The target is an archaeal DUF5678 domain-containing protein.

Target sequence: MSETKGMLSQYLETERKFEGKWFALKGGELIALADTNGELWGKLRELDARDVLIGYAPTKAEREADCLYVIFR

Starting nanobody, numbered sequentially along the chain: QVKLEESGGGLVQAGGSLRLSCAASERIKGVRLLAWFRQAPGAEREFVAVIFIRGNGTYYADSVKGRFTISRDNAKVTVYLQMNNLKREDTAVYFCAVVTSRGKSSDDDYADYWGQGTQVTVSS

In silico complex, binder last:
């Protein structure tokens, strides 16, 4: 669980730190930030980056709206 | 109280497929990610796959890449783990877990909510 837990923790930390930004992690390190998805992909192409985890850091309002809804069984 | 419930486990022959589902008993606010973990007898619980609520949104353990797919129903808040080309080493109890904006507290409590698990058994 150690390295993968580290990656998930880094993702969540990046999410909290860069509200409203798109980001890319490689090997648990932040390698790119951008204001839009398209801008991020442009940066990744310039870096020739592969095997990256791409995320979006929600704003506080977006985090409060995000839900896992009930599906009755 | 909020409960997570896994389903879709069972006995399957090597090379076969199963699809696991995870559902919540009530709405969970502030969800950041949902993950699948598994635990074989006598082993530590290990990460399998994660879906992040926003962004490009999935990541897999090396041992399952290319065989397992985590997904989310667009119209429903159910998360699935599609498991293809199953191997004997995939035999385990599979747990879903949810991390919320509250974050985690410890290594043993990685997530805010855990399911009770569903058994997957792969025979040769």
């Amino acid at each position: 669980m150690s390295e993968t837990k580290g990656m998930l923790s880094q993702y969540l930390e990046t999410e909290r730190k860069f509200e409203g930004k798109w980001f890319a992690l490689k090997g648990g390190e932040l390698i790119a930030l951008a204001d839009t998805n398209g801008e991020l992909w442009g940066k990744l192409r310039e870096l020739d980056a592969r095997d990256v985890l791409i995320g979006y850091a929600p704003t506080k309002a977006e985090r409060e709206a995000d839900c896992l809804y009930v599906i009755f069984r | 109280q909020v409960k997570l419930e896994e389903s879709g486990g069972g006995l399957v022959q090597a090379g076969g497929s199963l699809r696991l589902s995870c559902a919540a008993s009530e709405r969970i606010k502030g969800v950041r990610l949902l993950a699948w973990f598994r635990q074989a007898p006598g082993a530590e619980r290990e990460f399998v796959a994660v879906i992040f609520i926003r962004g490009n949104g999935t990541y897999y353990a090396d041992s399952v890449k290319g065989r397992f797919t985590i997904s989310r129903d667009n119209a429903k808040v159910t998360v699935y783990l599609q498991m293809n080309n199953l191997k004997r080493e995939d035999t385990a109890v599979y747990f879903c877990a949810v991390v919320t904006s509250r974050g985690k507290s410890s290594d043993d409590d990685y997530a805010d909510y855990w399911g009770q698990g569903t058994q997957v058994t792969v025979s040769s």

All structures and outcomes here are computed, not measured, with each change judged by how a predictive model rates the interface.

## Mutant 1: positions 28, 32 and 50

The nanobody receives Ile28→Val and Arg32→Phe in CDR1, and Val50→Ile in CDR2. Ile28 rests against the target's Leu68, their backbones hydrogen bonded, and Val50 touches target Leu8. Arg32 lies against the target's Leu12 and Arg63 and forms salt bridges with its Glu15 and Asp66.

The mutant scores below the starting design, and the model cannot place it reliably. Two substitutions are conservative, so suspicion falls on phenylalanine, which cannot pair with acidic residues.

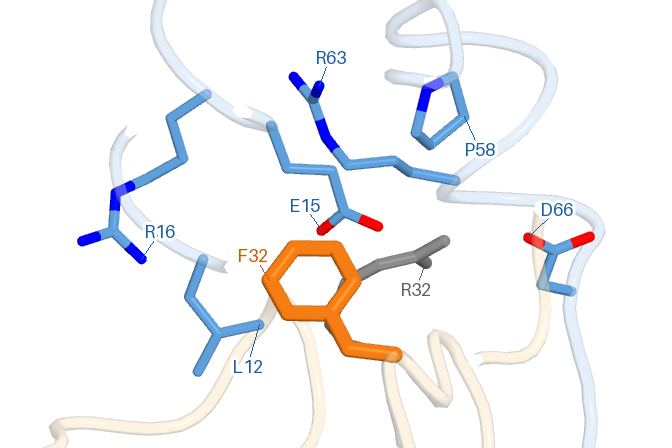
Arg32→Phe laid onto the earlier design's pose, with the old side chain gray, the new one orange, and target residues including Leu12, Glu15 and Asp66 blue. The close-ups each come from a single predicted structure, whose polar contacts are dashed; the discussion ignores those that don't recur across predictions.

## Mutant 2: positions 27 and 32

Arg27→Met changes a CDR1 residue that leans on the target's Cys67 and Tyr69. Arg32→Tyr again replaces the partner of target Glu15 and Asp66.

By the model, this mutant is less likely to bind than the start. Its position on the target is uncertain. Tyrosine can donate a hydrogen bond but lacks a positive charge, which may matter here, though Met27 could also contribute.

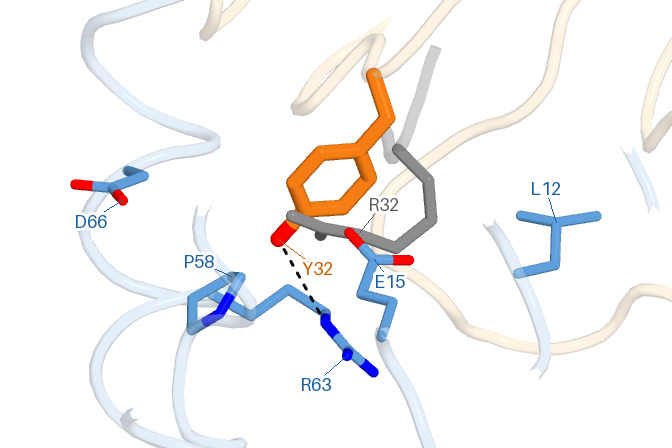
Arg32→Tyr, shown with target Leu12, Glu15, Arg63 and Asp66.

## Mutant 3: positions 54 and 109

Arg54→Tyr alters a CDR2 residue that touches the target's Tyr56, Pro58 and Glu62 and pairs with its Asp66. Asp109→Asn alters a CDR3 residue with no lasting contact.

This pair scores above the start and becomes the best design so far. Tyr54 lies against target Tyr56, Pro58 and Asp66, hydrogen bonds to Asp66, and makes a backbone hydrogen bond to target Tyr11. The nanobody settles differently, losing CDR1's backbone bonds to target Leu68 and Asp66. An aromatic ring plausibly suits the tyrosine and proline surface, but Asn109, although still free of the target, removes a charge and may share the credit.

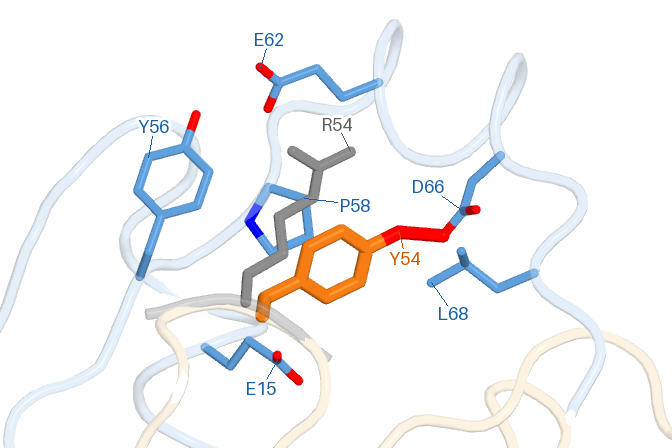
Arg54→Tyr, shown with target Tyr56, Pro58, Glu62 and Asp66.

## Mutant 4: positions 27 and 30

Arg27→Tyr and Gly30→Pro both fall in CDR1. Arg27 now touches the target's Tyr69 and Ile71, while Gly30 only grazes its Leu68.

The mutant scores level with the best design so far and is not kept. In an altered pose, Tyr27 still meets target Tyr69 and Pro30 has no regular partner. This part of the loop seems to tolerate quite different chemistry.

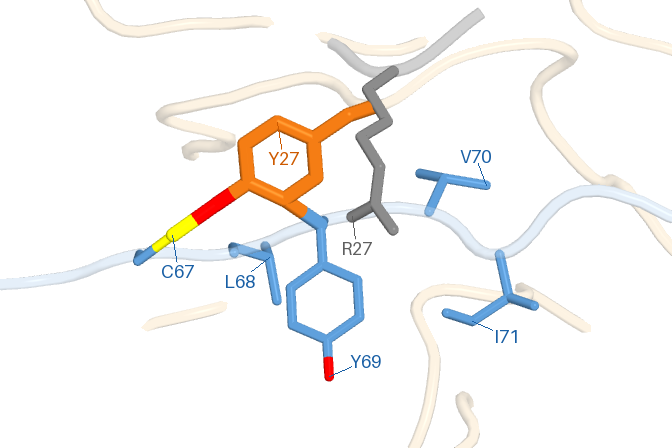
Arg27→Tyr, shown with target Tyr69, Val70 and Ile71.

## Mutant 5: positions 34 and 52

Leu34→Tyr enlarges a CDR1 residue that touches target Val70. Phe52→Trp enlarges a CDR2 residue nestled among the target's Leu8, Tyr11 and Leu53.

The model rates this mutant less likely to bind and finds no dependable arrangement for it. The hydrophobic patch may fit a phenyl ring but not the larger indole, or Tyr34 may be the source of crowding.

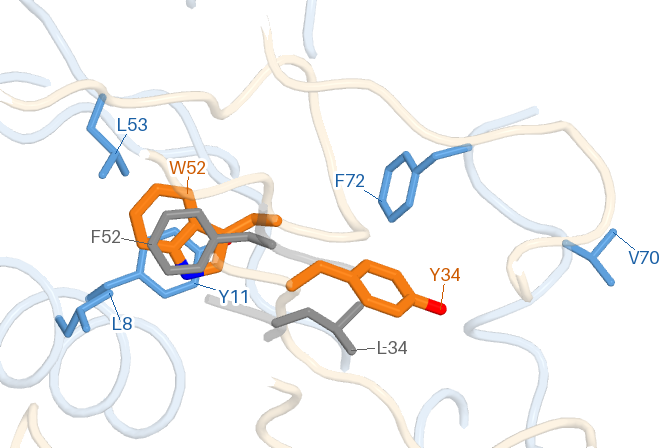
Phe52→Trp and Leu34→Tyr, shown with target Leu8, Tyr11, Leu53 and Val70.

## Mutant 6: positions 32 and 59

Arg32→Ile replaces the residue that now touches target Leu12 and pairs with target Glu15. Tyr59→Asp, in CDR2, replaces a ring lying over the target's Met7 and Leu53.

The result scores below the best design so far, with its placement unresolved. Either change could be responsible: isoleucine cannot form the salt bridge, and aspartate would bring a charge to a nonpolar surface.

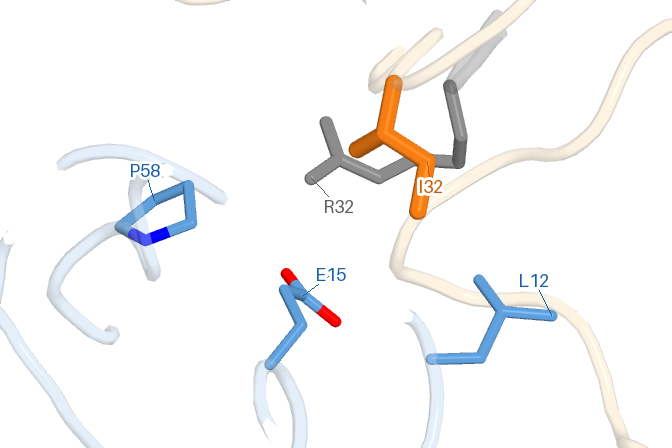
Arg32→Ile, shown with target Leu12, Glu15 and Pro58.

## Mutant 7: positions 55, 57 and 59

CDR2 takes Gly55→Arg, Gly57→Leu and Tyr59→Arg. Gly55 brushes the target's Trp22, Ile54 and Tyr56, Gly57 brushes its Leu53 and Ile54, and Tyr59 covers its Met7 and Leu53.

This mutant is far less likely to bind, by the model, which yields no trustworthy complex. Both glycines lie close to a target strand, so large side chains may not fit, and Arg59 adds charge beside hydrophobic residues.

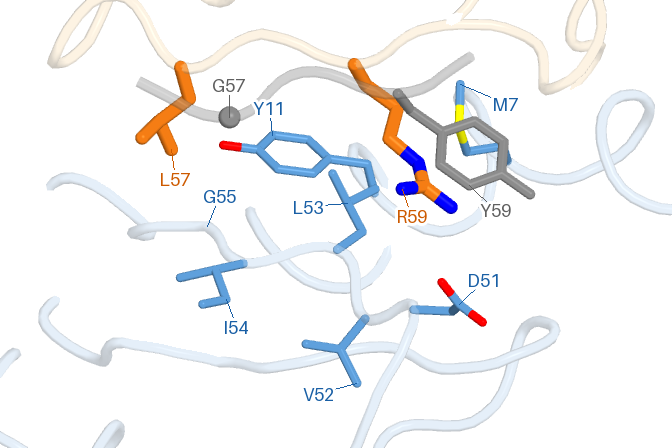
Tyr59→Arg and Gly57→Leu, shown with target Met7, Leu53 and Ile54.

## Mutant 8: positions 27 and 57

Arg27→Val shortens the side chain touching the target's Tyr69 and Ile71. Gly57→Asp adds one where the nanobody skims target Leu53 and Ile54.

The mutant falls far below the best design so far and cannot be positioned with confidence. Since position 27 accepted tyrosine in mutant 4, Asp57 is the likelier culprit, perhaps because a carboxylate is costly to bury against this strand.

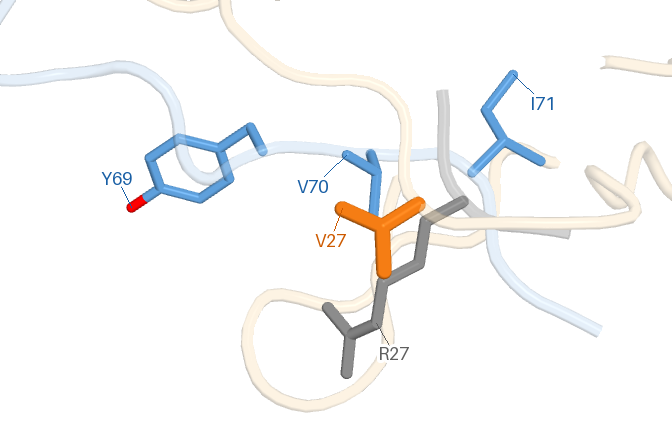
Arg27→Val, shown with target Tyr69, Val70 and Ile71.

## Mutant 9: position 55

The lone substitution is Gly55→Ser, where the glycine lightly contacts the target's Trp22, Ile54 and Tyr56.

The model finds this mutant about as likely to bind as the best design so far, which stays. Ser55 hydrogen bonds to target Tyr11 and fits against target Gly55 and Tyr56. Meanwhile, the nanobody's Tyr54 gives up its contacts with that same Tyr11 and Tyr56, so the gains and losses may cancel.

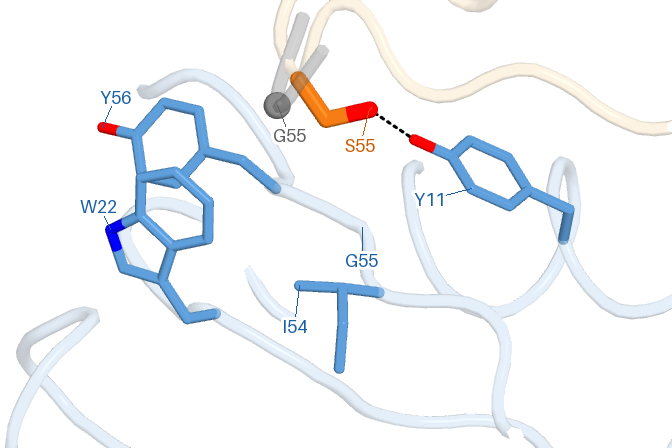
Gly55→Ser, shown with target Tyr11, Trp22, Gly55 and Tyr56.

## Mutant 10: positions 28, 29 and 52

Ile28→Val and Lys29→Phe change CDR1, where Ile28 grazes the target's Leu68, Tyr69 and Val70, and Lys29 touches its Tyr69. Phe52→Lys replaces the ring among target Leu8, Tyr11 and Leu53.

The combination scores far below the best design so far, and no reliable pose emerges. A charged amine in that hydrophobic patch is the most plausible cause. Together with mutant 5, this hints that position 52 is selective for both size and polarity.

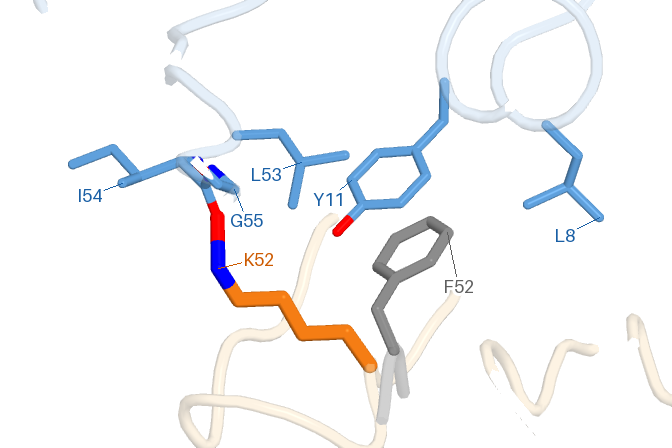
Phe52→Lys, shown with target Leu8, Tyr11 and Leu53.

## Mutant 11: positions 27, 29 and 32

Arg27→Tyr and Lys29→Tyr replace residues that both touch target Tyr69. Arg32→Leu replaces the one contacting target Leu12 and Glu15.

By the model, the mutant is less likely to bind, and where it would sit is unclear. Tyr27 was tolerated earlier, which points toward Tyr29 or Leu32. Phenylalanine, tyrosine, isoleucine and leucine at position 32 have all accompanied a decline, suggesting that the charge matters, although none was tested alone.

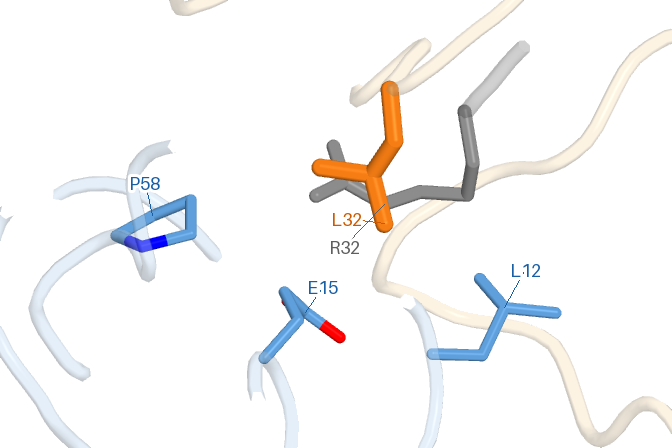
Arg32→Leu, shown with target Leu12, Glu15 and Pro58.

## Mutant 12: positions 101 and 103

Ser101→Glu and Gly103→Asn change CDR3 residues that have no consistent contact with the target.

The mutant scores above the best design so far and takes its place. Glu101 forms a salt bridge with target Arg63, while Asn103 brushes target Leu12 and Arg16. Further along CDR3, Ser106 gains a backbone hydrogen bond to target Ser9, and Asp108 touches target Leu8 and bonds to its backbone. The benefit may come from the charge pair, from closer seating of the loop along the helix, or both.

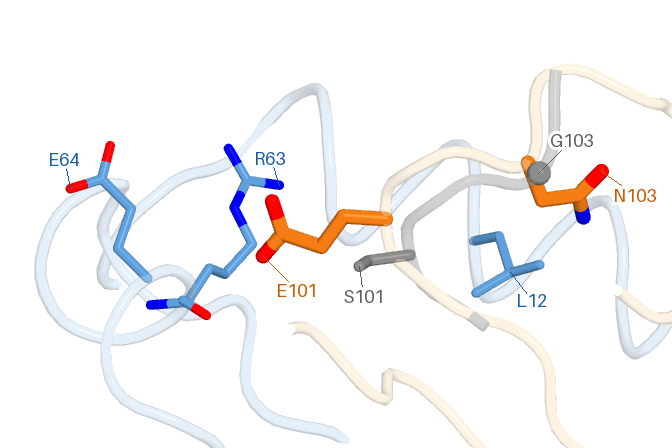
Ser101→Glu and Gly103→Asn, shown with target Leu12, Arg63 and Glu64.

## Mutant 13: positions 34 and 50

Leu34→Val trims a residue that by now has no regular target partner. Val50→Phe enlarges one resting on target Leu8.

The model judges this mutant far less likely to bind. Val34 stays clear of the target, and Phe50 only grazes target Met7, without the Leu8 contact. The nanobody's Phe47 also loses target Leu8, its Leu33 loses target Leu12, and its Ser106 loses the bond to target Ser9. The bulky ring probably pries the helix away, though Val34 could disturb the nanobody's own packing.

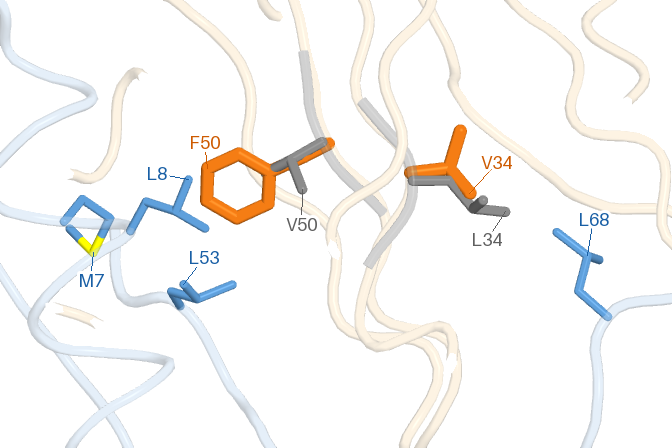
Val50→Phe and Leu34→Val, shown with target Met7, Leu8, Leu53 and Leu68.

## Mutant 14: positions 29 and 101

Lys29→Pro replaces a residue that now skims the target's Asp66 and Cys67. Glu101→Asp shortens the partner of target Arg63.

The predicted likelihood of binding is essentially unchanged, and neither substitution is kept. The nanobody repositions, with Pro29 off the target and Asp101 only just reaching Arg63. Losing the salt bridge costs nothing evident here, so it may not be the whole explanation for mutant 12.

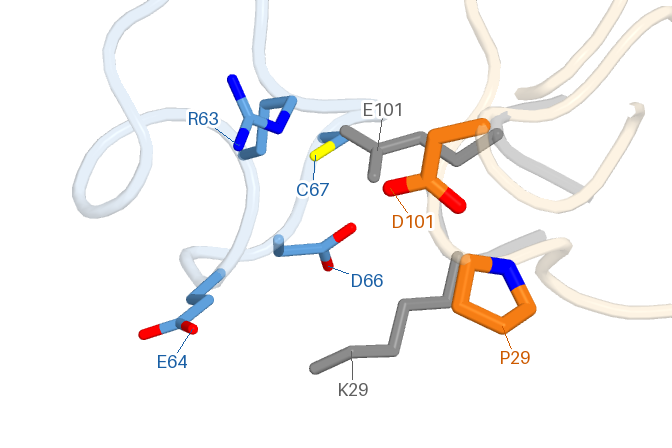
Glu101→Asp and Lys29→Pro, shown with target Arg63, Asp66 and Cys67.

## Mutant 15: position 59

Tyr59→Thr removes the ring that covers the target's Met7 and Leu53.

This mutant scores on a par with the best design so far, so tyrosine remains. Thr59 still touches target Met7, and the nanobody's framework residue Phe47 now does too. The ring therefore looks dispensable. The mutants carrying aspartate or arginine here may have suffered from the charge, or from their other substitutions.

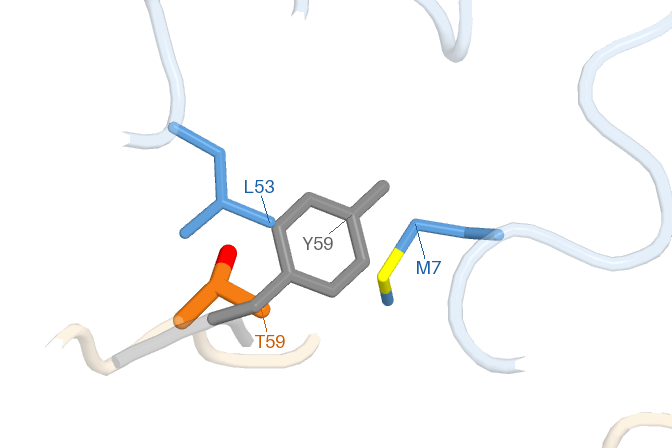
Tyr59→Thr, shown with target Met7 and Leu53.

## Mutant 16: positions 53, 55 and 110

Ile53→Lys and Gly55→Ser in CDR2 come with Tyr110→Glu in CDR3. Neither Ile53 nor Tyr110 has a persistent contact at this stage, and Gly55 grazes the target's Trp22 and Tyr56.

The mutant is more likely to bind, by the model, and all three substitutions are carried forward. Lys53 forms a salt bridge with target Asp66, and Ser55 again hydrogen bonds to target Tyr11 and lies against target Gly55 and Tyr56. Glu110 remains unengaged. As the nanobody resettles, its Tyr54 loses the bond to target Tyr11 and meets target Glu15, while its Asp108 loses hydrogen bonds to the helix backbone. Ser55 alone made no difference on an earlier design, so the new charge pair is an appealing explanation, but it is not isolated.

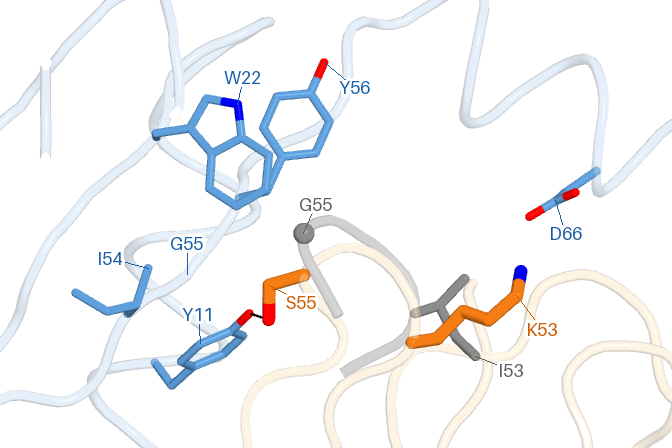
Gly55→Ser and Ile53→Lys, shown with target Tyr11, Tyr56 and Asp66.

## Mutant 17: positions 54 and 103

Tyr54→Val removes the ring lying against the target's Glu15 and Pro58. Asn103→Thr changes a residue that now makes a backbone hydrogen bond to target Arg16.

The pair scores far below the best design so far, leaving the model unsure of the complex. Valine is probably too short to cover the surface that tyrosine, or the original arginine, reaches. Branched threonine might also strain CDR3 at a position that began as glycine.

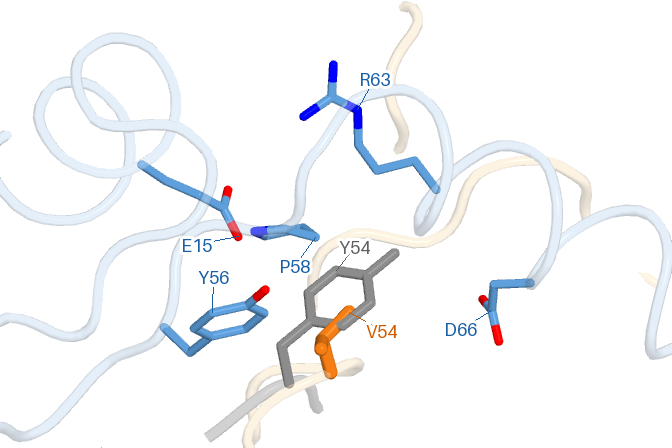
Tyr54→Val, shown with target Glu15, Tyr56, Pro58 and Asp66.

## Mutant 18: position 57

Gly57→Ser adds a side chain where CDR2 makes only glancing contact with target Ile54.

This single substitution scores above the best design so far and is adopted. Ser57 hydrogen bonds to the backbone of target Ile54. A small, neutral hydroxyl can apparently satisfy the strand's edge, in a space that may be too tight for leucine and unwelcoming to aspartate's charge.

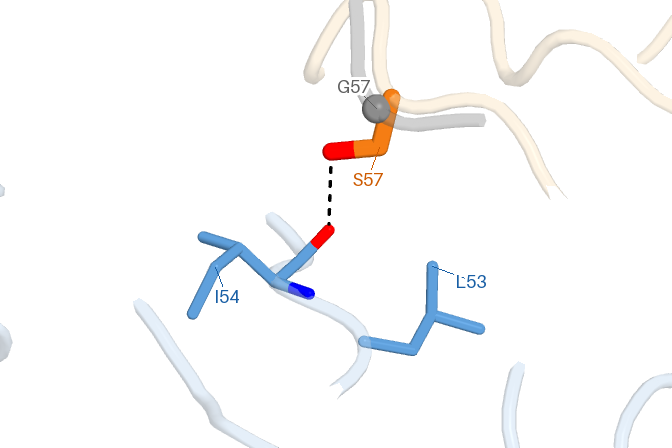
Gly57→Ser, shown with target Leu53 and Ile54.

## Mutant 19: positions 103 and 111

CDR3 receives Asn103→His, at the residue with a backbone bond to target Arg16, and Ala111→Gly, at one with no stable contact.

By the model, the mutant is neither more nor less likely to bind, and it is set aside. His103 merely brushes target Leu12 and Arg16, and Gly111 stays unengaged. The nanobody's Glu101 is no longer close to the like-charged target Glu15, which may offset the lost hydrogen bond.

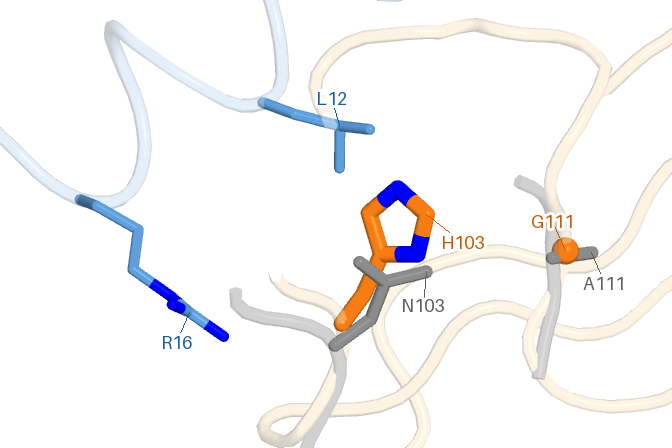
Asn103→His and Ala111→Gly, shown with target Leu12 and Arg16.

## The resulting design and the target's preferences

The best design overall is mutant 18, which scores far above the start and has a confidently predicted interface. It carries Ile53→Lys, Arg54→Tyr, Gly55→Ser, Gly57→Ser, Ser101→Glu, Gly103→Asn, Asp109→Asn and Tyr110→Glu.

Final sequence: QVKLEESGGGLVQAGGSLRLSCAASERIKGVRLLAWFRQAPGAEREFVAVIFKYSNSTYYADSVKGRFTISRDNAKVTVYLQMNNLKREDTAVYFCAVVTERNKSSDDNEADYWGQGTQVTVSS

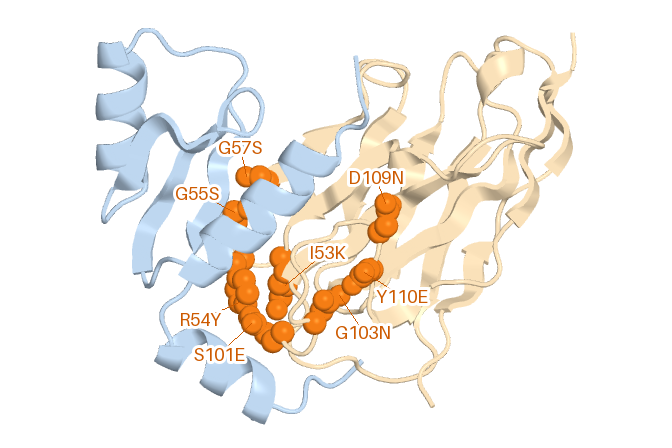
The whole final complex, with the target pale blue, the nanobody pale orange, and side chains that differ from the start as orange spheres.

The predictions favor a closely fitted hydrophobic center. The nanobody's Phe47, Val50 and Phe52 gather around target Leu8, with Phe52 also reaching target Tyr11 and Leu53, while its Leu33 and Val99 cover target Leu12. Position 59, over target Met7, accepts either tyrosine or threonine.

Along the target's strand, the model prefers small hydroxyl side chains: Ser57 for the backbone of target Ile54, the only gain traced to a single substitution, and Ser55 for target Tyr11, though that change is neutral alone. Nearby, it favors a large residue such as Tyr54 against target Pro58.

Around this center, the favored design pairs charges: Arg32 with target Glu15, Lys53 with target Asp66, and Glu101 with target Arg63, the last apparently dispensable. CDR3 adds backbone hydrogen bonds to target Ser9 and Arg16.

The predictions argue against replacing Arg32 with a hydrophobic or aromatic residue, adding bulk at 50 or 52, placing charge at 52, 57 or 59, putting large side chains at 55 or 57, and shrinking Tyr54. Each of these warnings is an inference from mutants with several substitutions.